The target is a protein of the Bet v I/major latex protein family, whose fold typically wraps a curved sheet and helices around a hydrophobic cavity. The site spans largely nonpolar strand and helix residues, along with neighboring loops.

Target sequence: MAVFTFEDEITSTLPPAKLYNAMKDADSLTPKIIDDVKSVEIVEGNGGPGTIKKLTIVEDGETKFILHKVEAIDEANYAYNYSVVGGVALPPTAEKITFETKLVEGPNGGSIGKLSMEKPSLSCTRWRQ

Starting binder, a nanobody: QVQLVESGGALVQPGGSLRLSCAASGFTFSSSDMRWYRQAPGKEREWVAGIDSGDGNTSYEDSVEGRFTISRDDARNTVYLQMNSLKPEDTAVYYCAAMRYGFFFGARLYWGQGTQVTVSS

In silico complex, binder last:
């Protein structure tokens, strides 16, 4: 079965420990350091694996929502894995989209954030035959 | 920077056909998943069809399967929706969408402004 993959990087002036904690925490600190996200709130769970978070974003003056499920937290390696489980990012027939993130040290005490994603390719013939 | 411009919406009679186009700019089209959504009056916006980058695999909402075809032309940065055997319940504003990925939000859709399709006698 073919899969679609995507990789990306970001940089931040925050040290990895601070940025990692801001990513894990759904309080007001996360919105202040993440330009694209206006708010993050927990709607189910306590922050660990299985937790559902609601991310509020603004596009073209409109408010949109994305639901994340926390899949794994690995503090020793600054790794944080989640899946998109709802909101405007999922078509009704798509499989779960899962993202793996990891922070490493960047220049001058900051961070480099690495993202990878895999999902099954869409296949009309595979689903409808 | 992301721009998606739909065209081709019209008034057609039941049983008729239309081809919608969506011209894209401001991002790498060939590596983006593309989608069509629609929104009928008084209803939530719903997914209609999708086409992956790379292998070009497609998927459709059940009520349009066999009648609608999504396709893409990466050389022209354009995605299409061919709509055949149109029914009054297909009446809606049709939106082109591009799936974009980002470190913090994971995935989100960017939207065009929509094109009106009306199916009535």
């Amino acid at each position: 079965m073919a899969v679609f993959t995507f990789e990306d990087e970001i940089t931040s002036t925050l040290p990895p420990a601070k940025l990692y904690n801001a990513m894990k925490d759904a309080d007001s600190l996360t919105p202040k350091i993440i330009d694209d996200v206006k708010s993050v709130e927990i709607v189910e769970g306590n922050g660990g694996p299985g937790t559902i978070k609601k991310l509020t974003i603004v596009e073209d003056g409109e408010t949109k929502f994305i639901l994340h499920k926390v899949e794994a937290i690995d503090e020793a390696n600054y790794a944080y894995n989640y899946s998109v489980v709802g909101g405007v990012a999922l078509p009704p027939t798509a499989e779960k989209i899962t993202f793996e993130t990891k922070l490493v040290e960047g220049p001058n005490g900051g961070s480099i954030g690495k993202l990878s994603m895999e999902k099954p390719s869409l296949s009309c013939t595979r689903w409808r035959q | 920077q992301v721009q998606l411009v739909e065209s081709g919406g019209a008034l057609v009679q039941p049983g008729g056909s239309l081809r919608l186009s969506c011209a894209a700019s401001g991002f790498t089209f060939s590596s983006s998943d593309m989608r069509w959504y629609r929104q009928a009056p008084g209803k939530e916006r719903e997914w209609v069809a999708g086409i992956d980058s790379g292998d070009g695999n497609t998927s459709y909402e059940d009520s349009v399967e066999g009648r609608f075809t999504i396709s893409r032309d990466d050389a022209r940065n354009t995605v299409y929706l061919q709509m055949n055997s149109l029914k009054p319940e297909d009446t809606a504003v049709y939106y082109c969408a591009a799936m974009r990925y980002g470190f913090f939000f994971g995935a989100r859709l960017y939207w065009g402004q929509g094109t009106q399709v009306t199916v009535s006698s």

Numbering runs sequentially along each chain and follows no antibody scheme. Nothing here is measured: all structures and effects on binding are computed predictions.

At the start, the binder's CDR3 sets F103, F104 and F105 against the nonpolar region, while its D33 (CDR1) and D52 (CDR2) form salt bridges with target K119.

## Candidate 1: positions 103 and 109

F103V+L109G is predicted to be deleterious. In CDR3, F103 lies among target I10, M23 and L115, and L109 rests on target A89. Both changes remove nonpolar bulk, probably leaving gaps, but the candidate has no reliable modelled placement to confirm this.

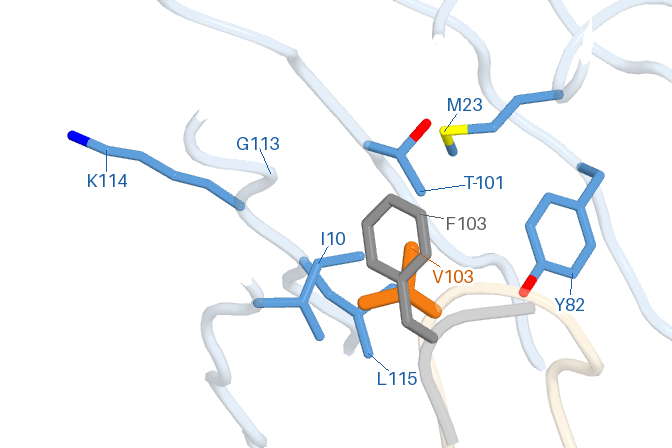
F103V, with the old side chain in gray, the new in orange, and target residues including I10, M23 and L115 in blue. These views use one predicted model apiece and draw its polar contacts as dashes; the discussion ignores those that don't recur across predictions.

## Candidate 2: positions 55 and 102

D55E+G102P gives a poorer predicted binder. D55 in CDR2 hydrogen-bonds to target S121, and G102 in CDR3 grazes target Y82 and L115. Glutamate may overreach, or proline may restrict the loop's backbone; the new arrangement is too uncertain to tell.

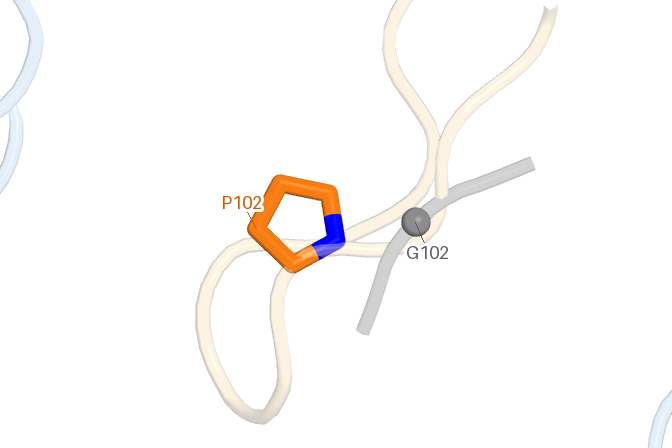
G102P, with no target residue near enough to draw.

## Candidate 3: positions 33 and 104

D33N+F104L is predicted to destabilize the complex. Asparagine lacks the charge that pairs with target K119, and leucine offers less surface than the ring touching target I10, L19, M23 and I34. Either could matter, though the new contacts cannot be assigned.

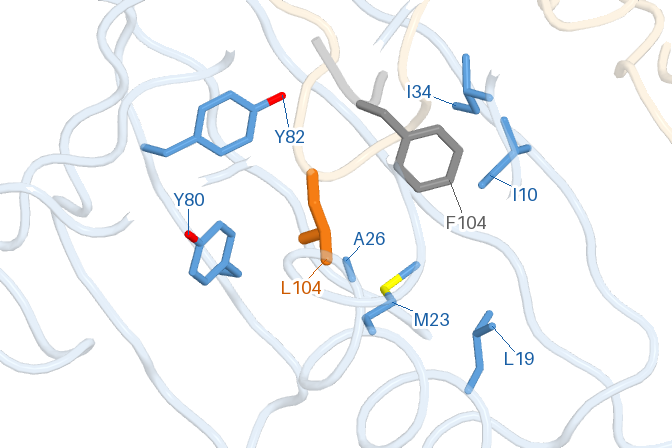
F104L beside target I10, L19, M23 and I34.

## Candidate 4: positions 33 and 105

For D33S+F105T, the predicted effect is deleterious. Serine cannot keep the salt bridge to target K119, and a small polar threonine replaces the ring lying against target D36 and I66. No dependable structure emerges to show which loss counts.

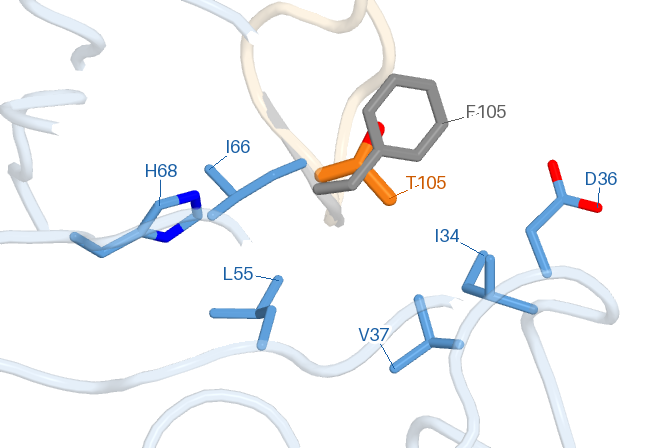
F105T near target D36, I66 and H68.

## Candidate 5: positions 52 and 59

D52E+S59R is predicted to be strongly beneficial and becomes the best design so far. Both changes lie in CDR2. E52 keeps aspartate's links to target K119 and L122, and also reaches target F4 and hydrogen-bonds to S121. Where serine simply touches target L122, R59 adds hydrogen bonds to the target backbone at L122 and C124 and meets W127. Longer polar side chains appear to suit this loop, though neither change is tested alone.

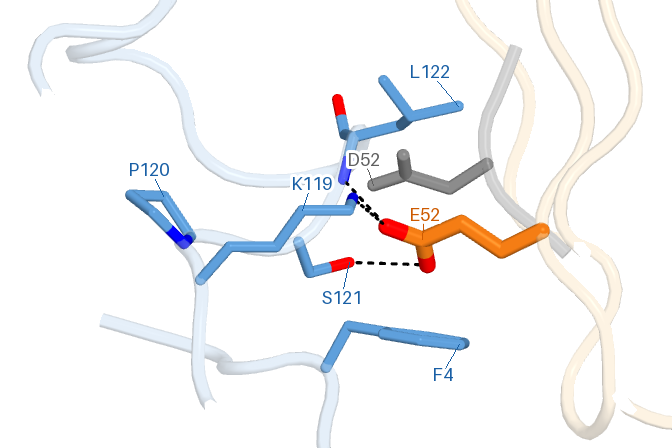
D52E with target F4, K119, S121 and L122.

## Candidate 6: positions 33 and 103

D33N+F103H makes a far poorer predicted binder, which docks differently. N33 loses target F4 and K119. H103 hydrogen-bonds to target D8 but leaves M23, T101 and G113, suggesting that a polar ring is a poor substitute in this pocket.

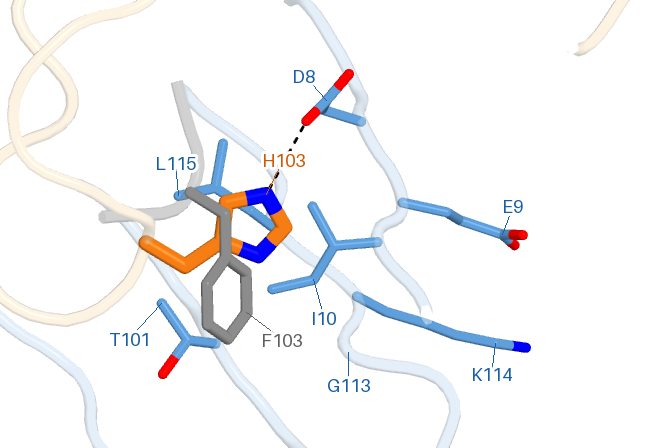
F103H among target D8, E9, I10 and L115.

## Candidate 7: positions 59 and 105

R59I+F105G is predicted to destabilize the complex greatly. Isoleucine retains target W127 but cannot make arginine's hydrogen bonds. Binder position 105 makes only glancing contact before and after, so glycine may act by loosening CDR3. The binder shifts, and its E52 loses the salt bridge to target K119.

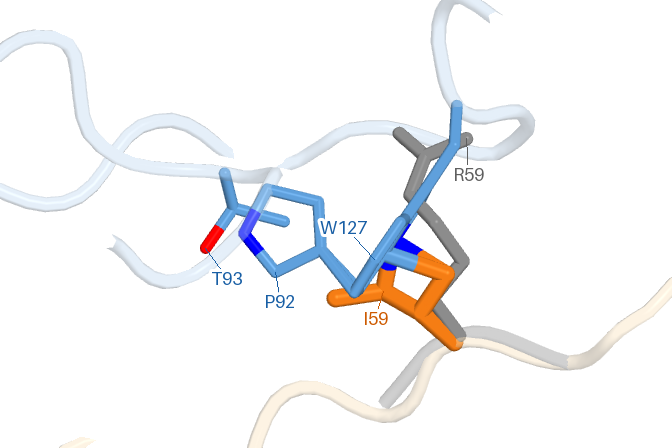
R59I near target P92, T93 and W127, with the old binder laid onto the new pose.

## Candidate 8: positions 33 and 103

D33V+F103I is predicted to be strongly deleterious. Valine removes the charge facing target K119, and branched isoleucine probably cannot mimic a flat ring against target I10, M23 and L115. The model finds no convincing way to seat this candidate.

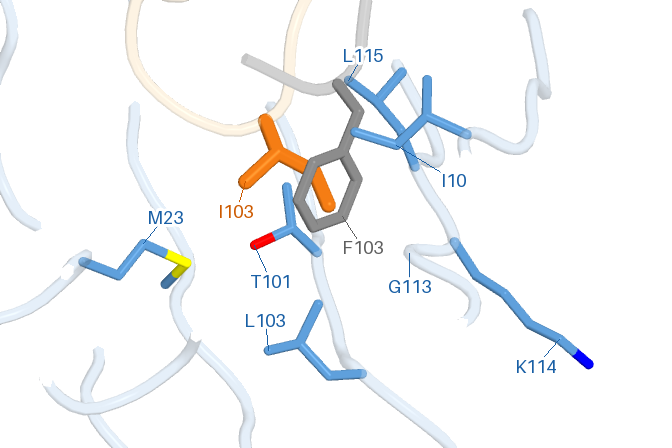
F103I among target I10, M23, T101 and L115.

## Candidate 9: positions 57 and 59

With N57S+R59S, the nanobody is a poorer predicted binder. In CDR2, S57 loses asparagine's hydrogen bond to target S121, and S59 keeps contact with target L122 but gives up the backbone bonds. Binder E52 also loses its bond to target S121, so a thinner polar network is a plausible cause.

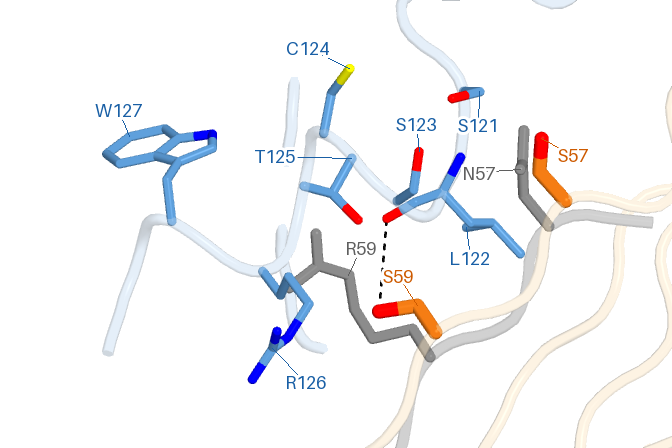
N57S+R59S along target residues S121 to W127.

## Candidate 10: positions 31, 59 and 99

S31K+R59S+M99V is predicted to stabilize the complex and is carried forward as the best design so far. In CDR1, K31 leans on target F6, which serine only brushes. In CDR3, V99 releases target A89, while binder L109 settles against target V88 and A89. S59 again forfeits arginine's hydrogen bonds, so the other changes may be outweighing a cost.

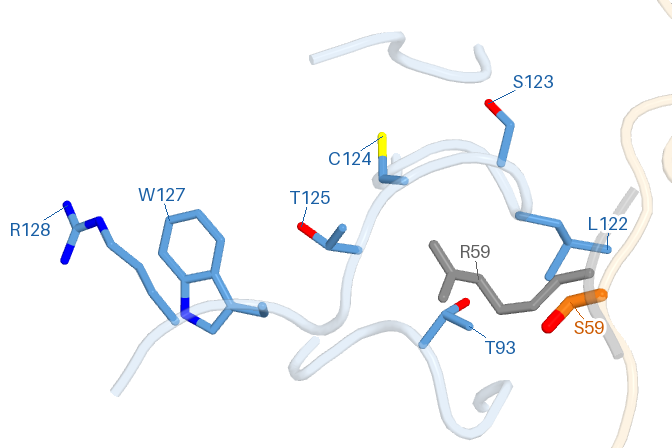
R59S near target T93, L122, C124 and W127.

## Candidate 11: positions 35 and 103

R35Y+F103L yields a much poorer predicted binder. In CDR1, tyrosine keeps contact with target P91 but loses arginine's hydrogen bonds to the target backbone at V88 and A89. Leucine preserves much of the ring's packing, yet misses target L103 and K114. Both losses may contribute.

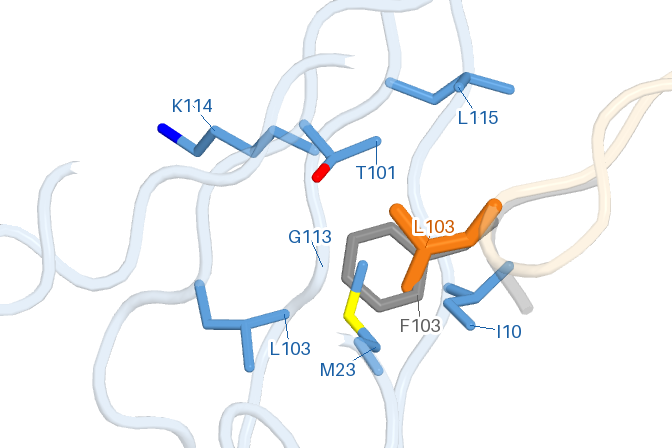
F103L among target I10, M23, L103 and K114.

## Candidate 12: positions 51, 53 and 104

I51L+S53Y+F104M is predicted to be deleterious. In CDR2, position 51 has little contact either way, while Y53 meets target F6 and may displace binder K31, which loses that contact. M104 trades target I10 and M23 for I34, perhaps filling the space less well than a ring.

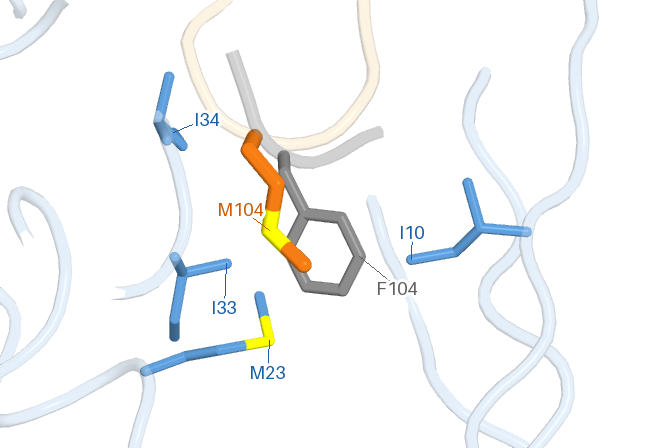
F104M beside target I10, M23, I33 and I34.

## Candidate 13: positions 53, 105 and 107

S53A+F105V+A107P is predicted to destabilize the complex severely. Position 53 still only skims target F4. V105 loses target I34 but gains a backbone hydrogen bond to target H68, and P107 presses more closely on target V84, A89 and F99. Binder E52 meanwhile loses packing against target F4 and S121, so a stiffer CDR3 may disturb the fit elsewhere.

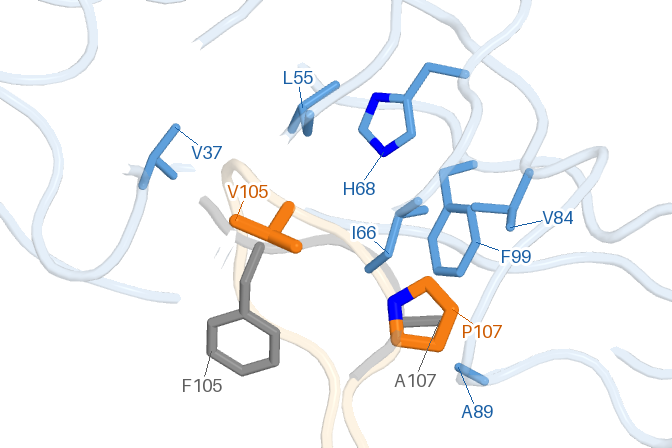
F105V+A107P with target H68, V84, A89 and F99.

## Candidate 14: positions 102 and 107

G102M+A107F produces a far poorer predicted binder. M102, like glycine, makes only marginal contact, while F107 engages target V84, A89, L90 and I97 more fully than alanine. However, binder framework residue W47 loses target P91 and L122, and binder Y101 loses target F4. The added bulk may pry other parts of the interface apart.

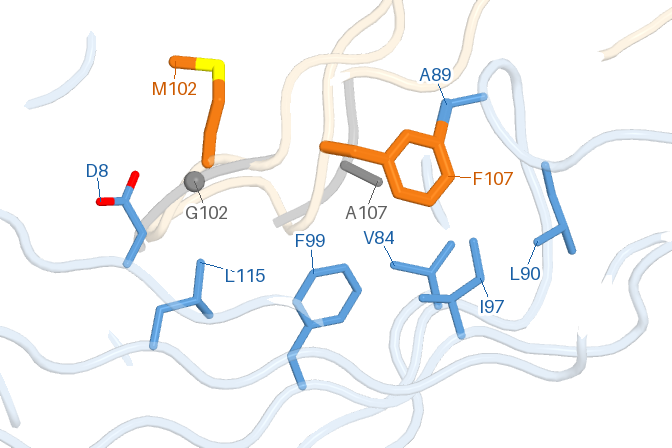
G102M+A107F with target V84, A89, I97 and L115.

## Candidate 15: positions 52 and 102

For E52H+G102W, the prediction is strongly deleterious. Histidine removes the negative charge paired with target K119, and tryptophan may not fit where glycine sits near target D8 and L115. Without a trustworthy placement, both remain inferences.

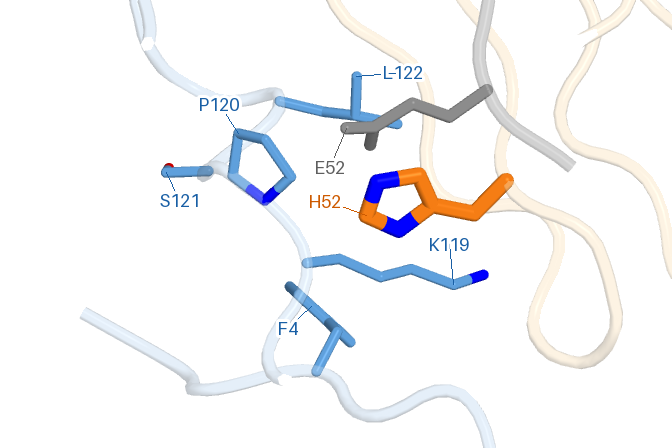
E52H with target F4, K119, S121 and L122.

## Candidate 16: positions 59 and 105

S59R+F105L gives a better predicted binder, and both changes are kept. R59 retains target L122, adds T93 and hydrogen-bonds to the backbone of target C124. L105 keeps target I34 and gains V37 and a backbone hydrogen bond to target H68. These gains seem to outweigh some packing lost by binder F103 and F104.

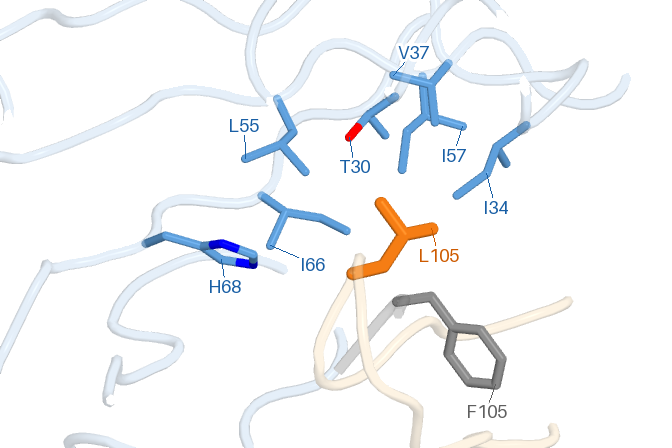
F105L near target I34, V37 and H68.

## What the target wants from a binder

Candidate 16 is the best design overall. It carries S31K+D52E+S59R+M99V+F105L and is a far better predicted binder than the start, with a confidently modelled interface.

Final sequence: QVQLVESGGALVQPGGSLRLSCAASGFTFSKSDMRWYRQAPGKEREWVAGIESGDGNTRYEDSVEGRFTISRDDARNTVYLQMNSLKPEDTAVYYCAAVRYGFFLGARLYWGQGTQVTVSS

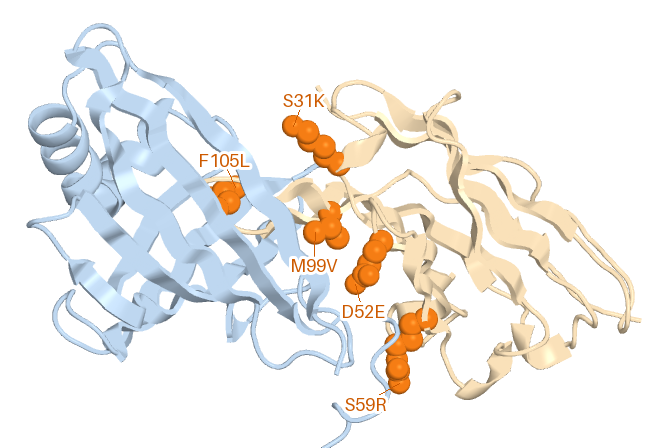
The final complex, with the target pale blue, the binder pale orange, and side chains that differ from the start as orange spheres.

Every candidate combines changes, so preferences at single positions are inferred. In the binder's CDR3, the predictions favor a hydrophobic core: phenylalanine at 103 against target I10 and L115, with phenylalanine at 104 and leucine at 105 against target I34. Beside these, they favor keeping binder G102 and A107 small.

Around that core, they favor acidic D33 and E52 facing target K119, and long K31 against target F6. Binder R35, N57 and R59 supply hydrogen bonds to the target's loops, although serine at 59 is tolerated in one combination.

The predictions disfavor combinations that neutralize either acid, replace the ring at 103 or 104, shrink 105 below leucine, or put proline or bulk at 102 or 107. A new local contact appears to help little when it costs established ones across the interface.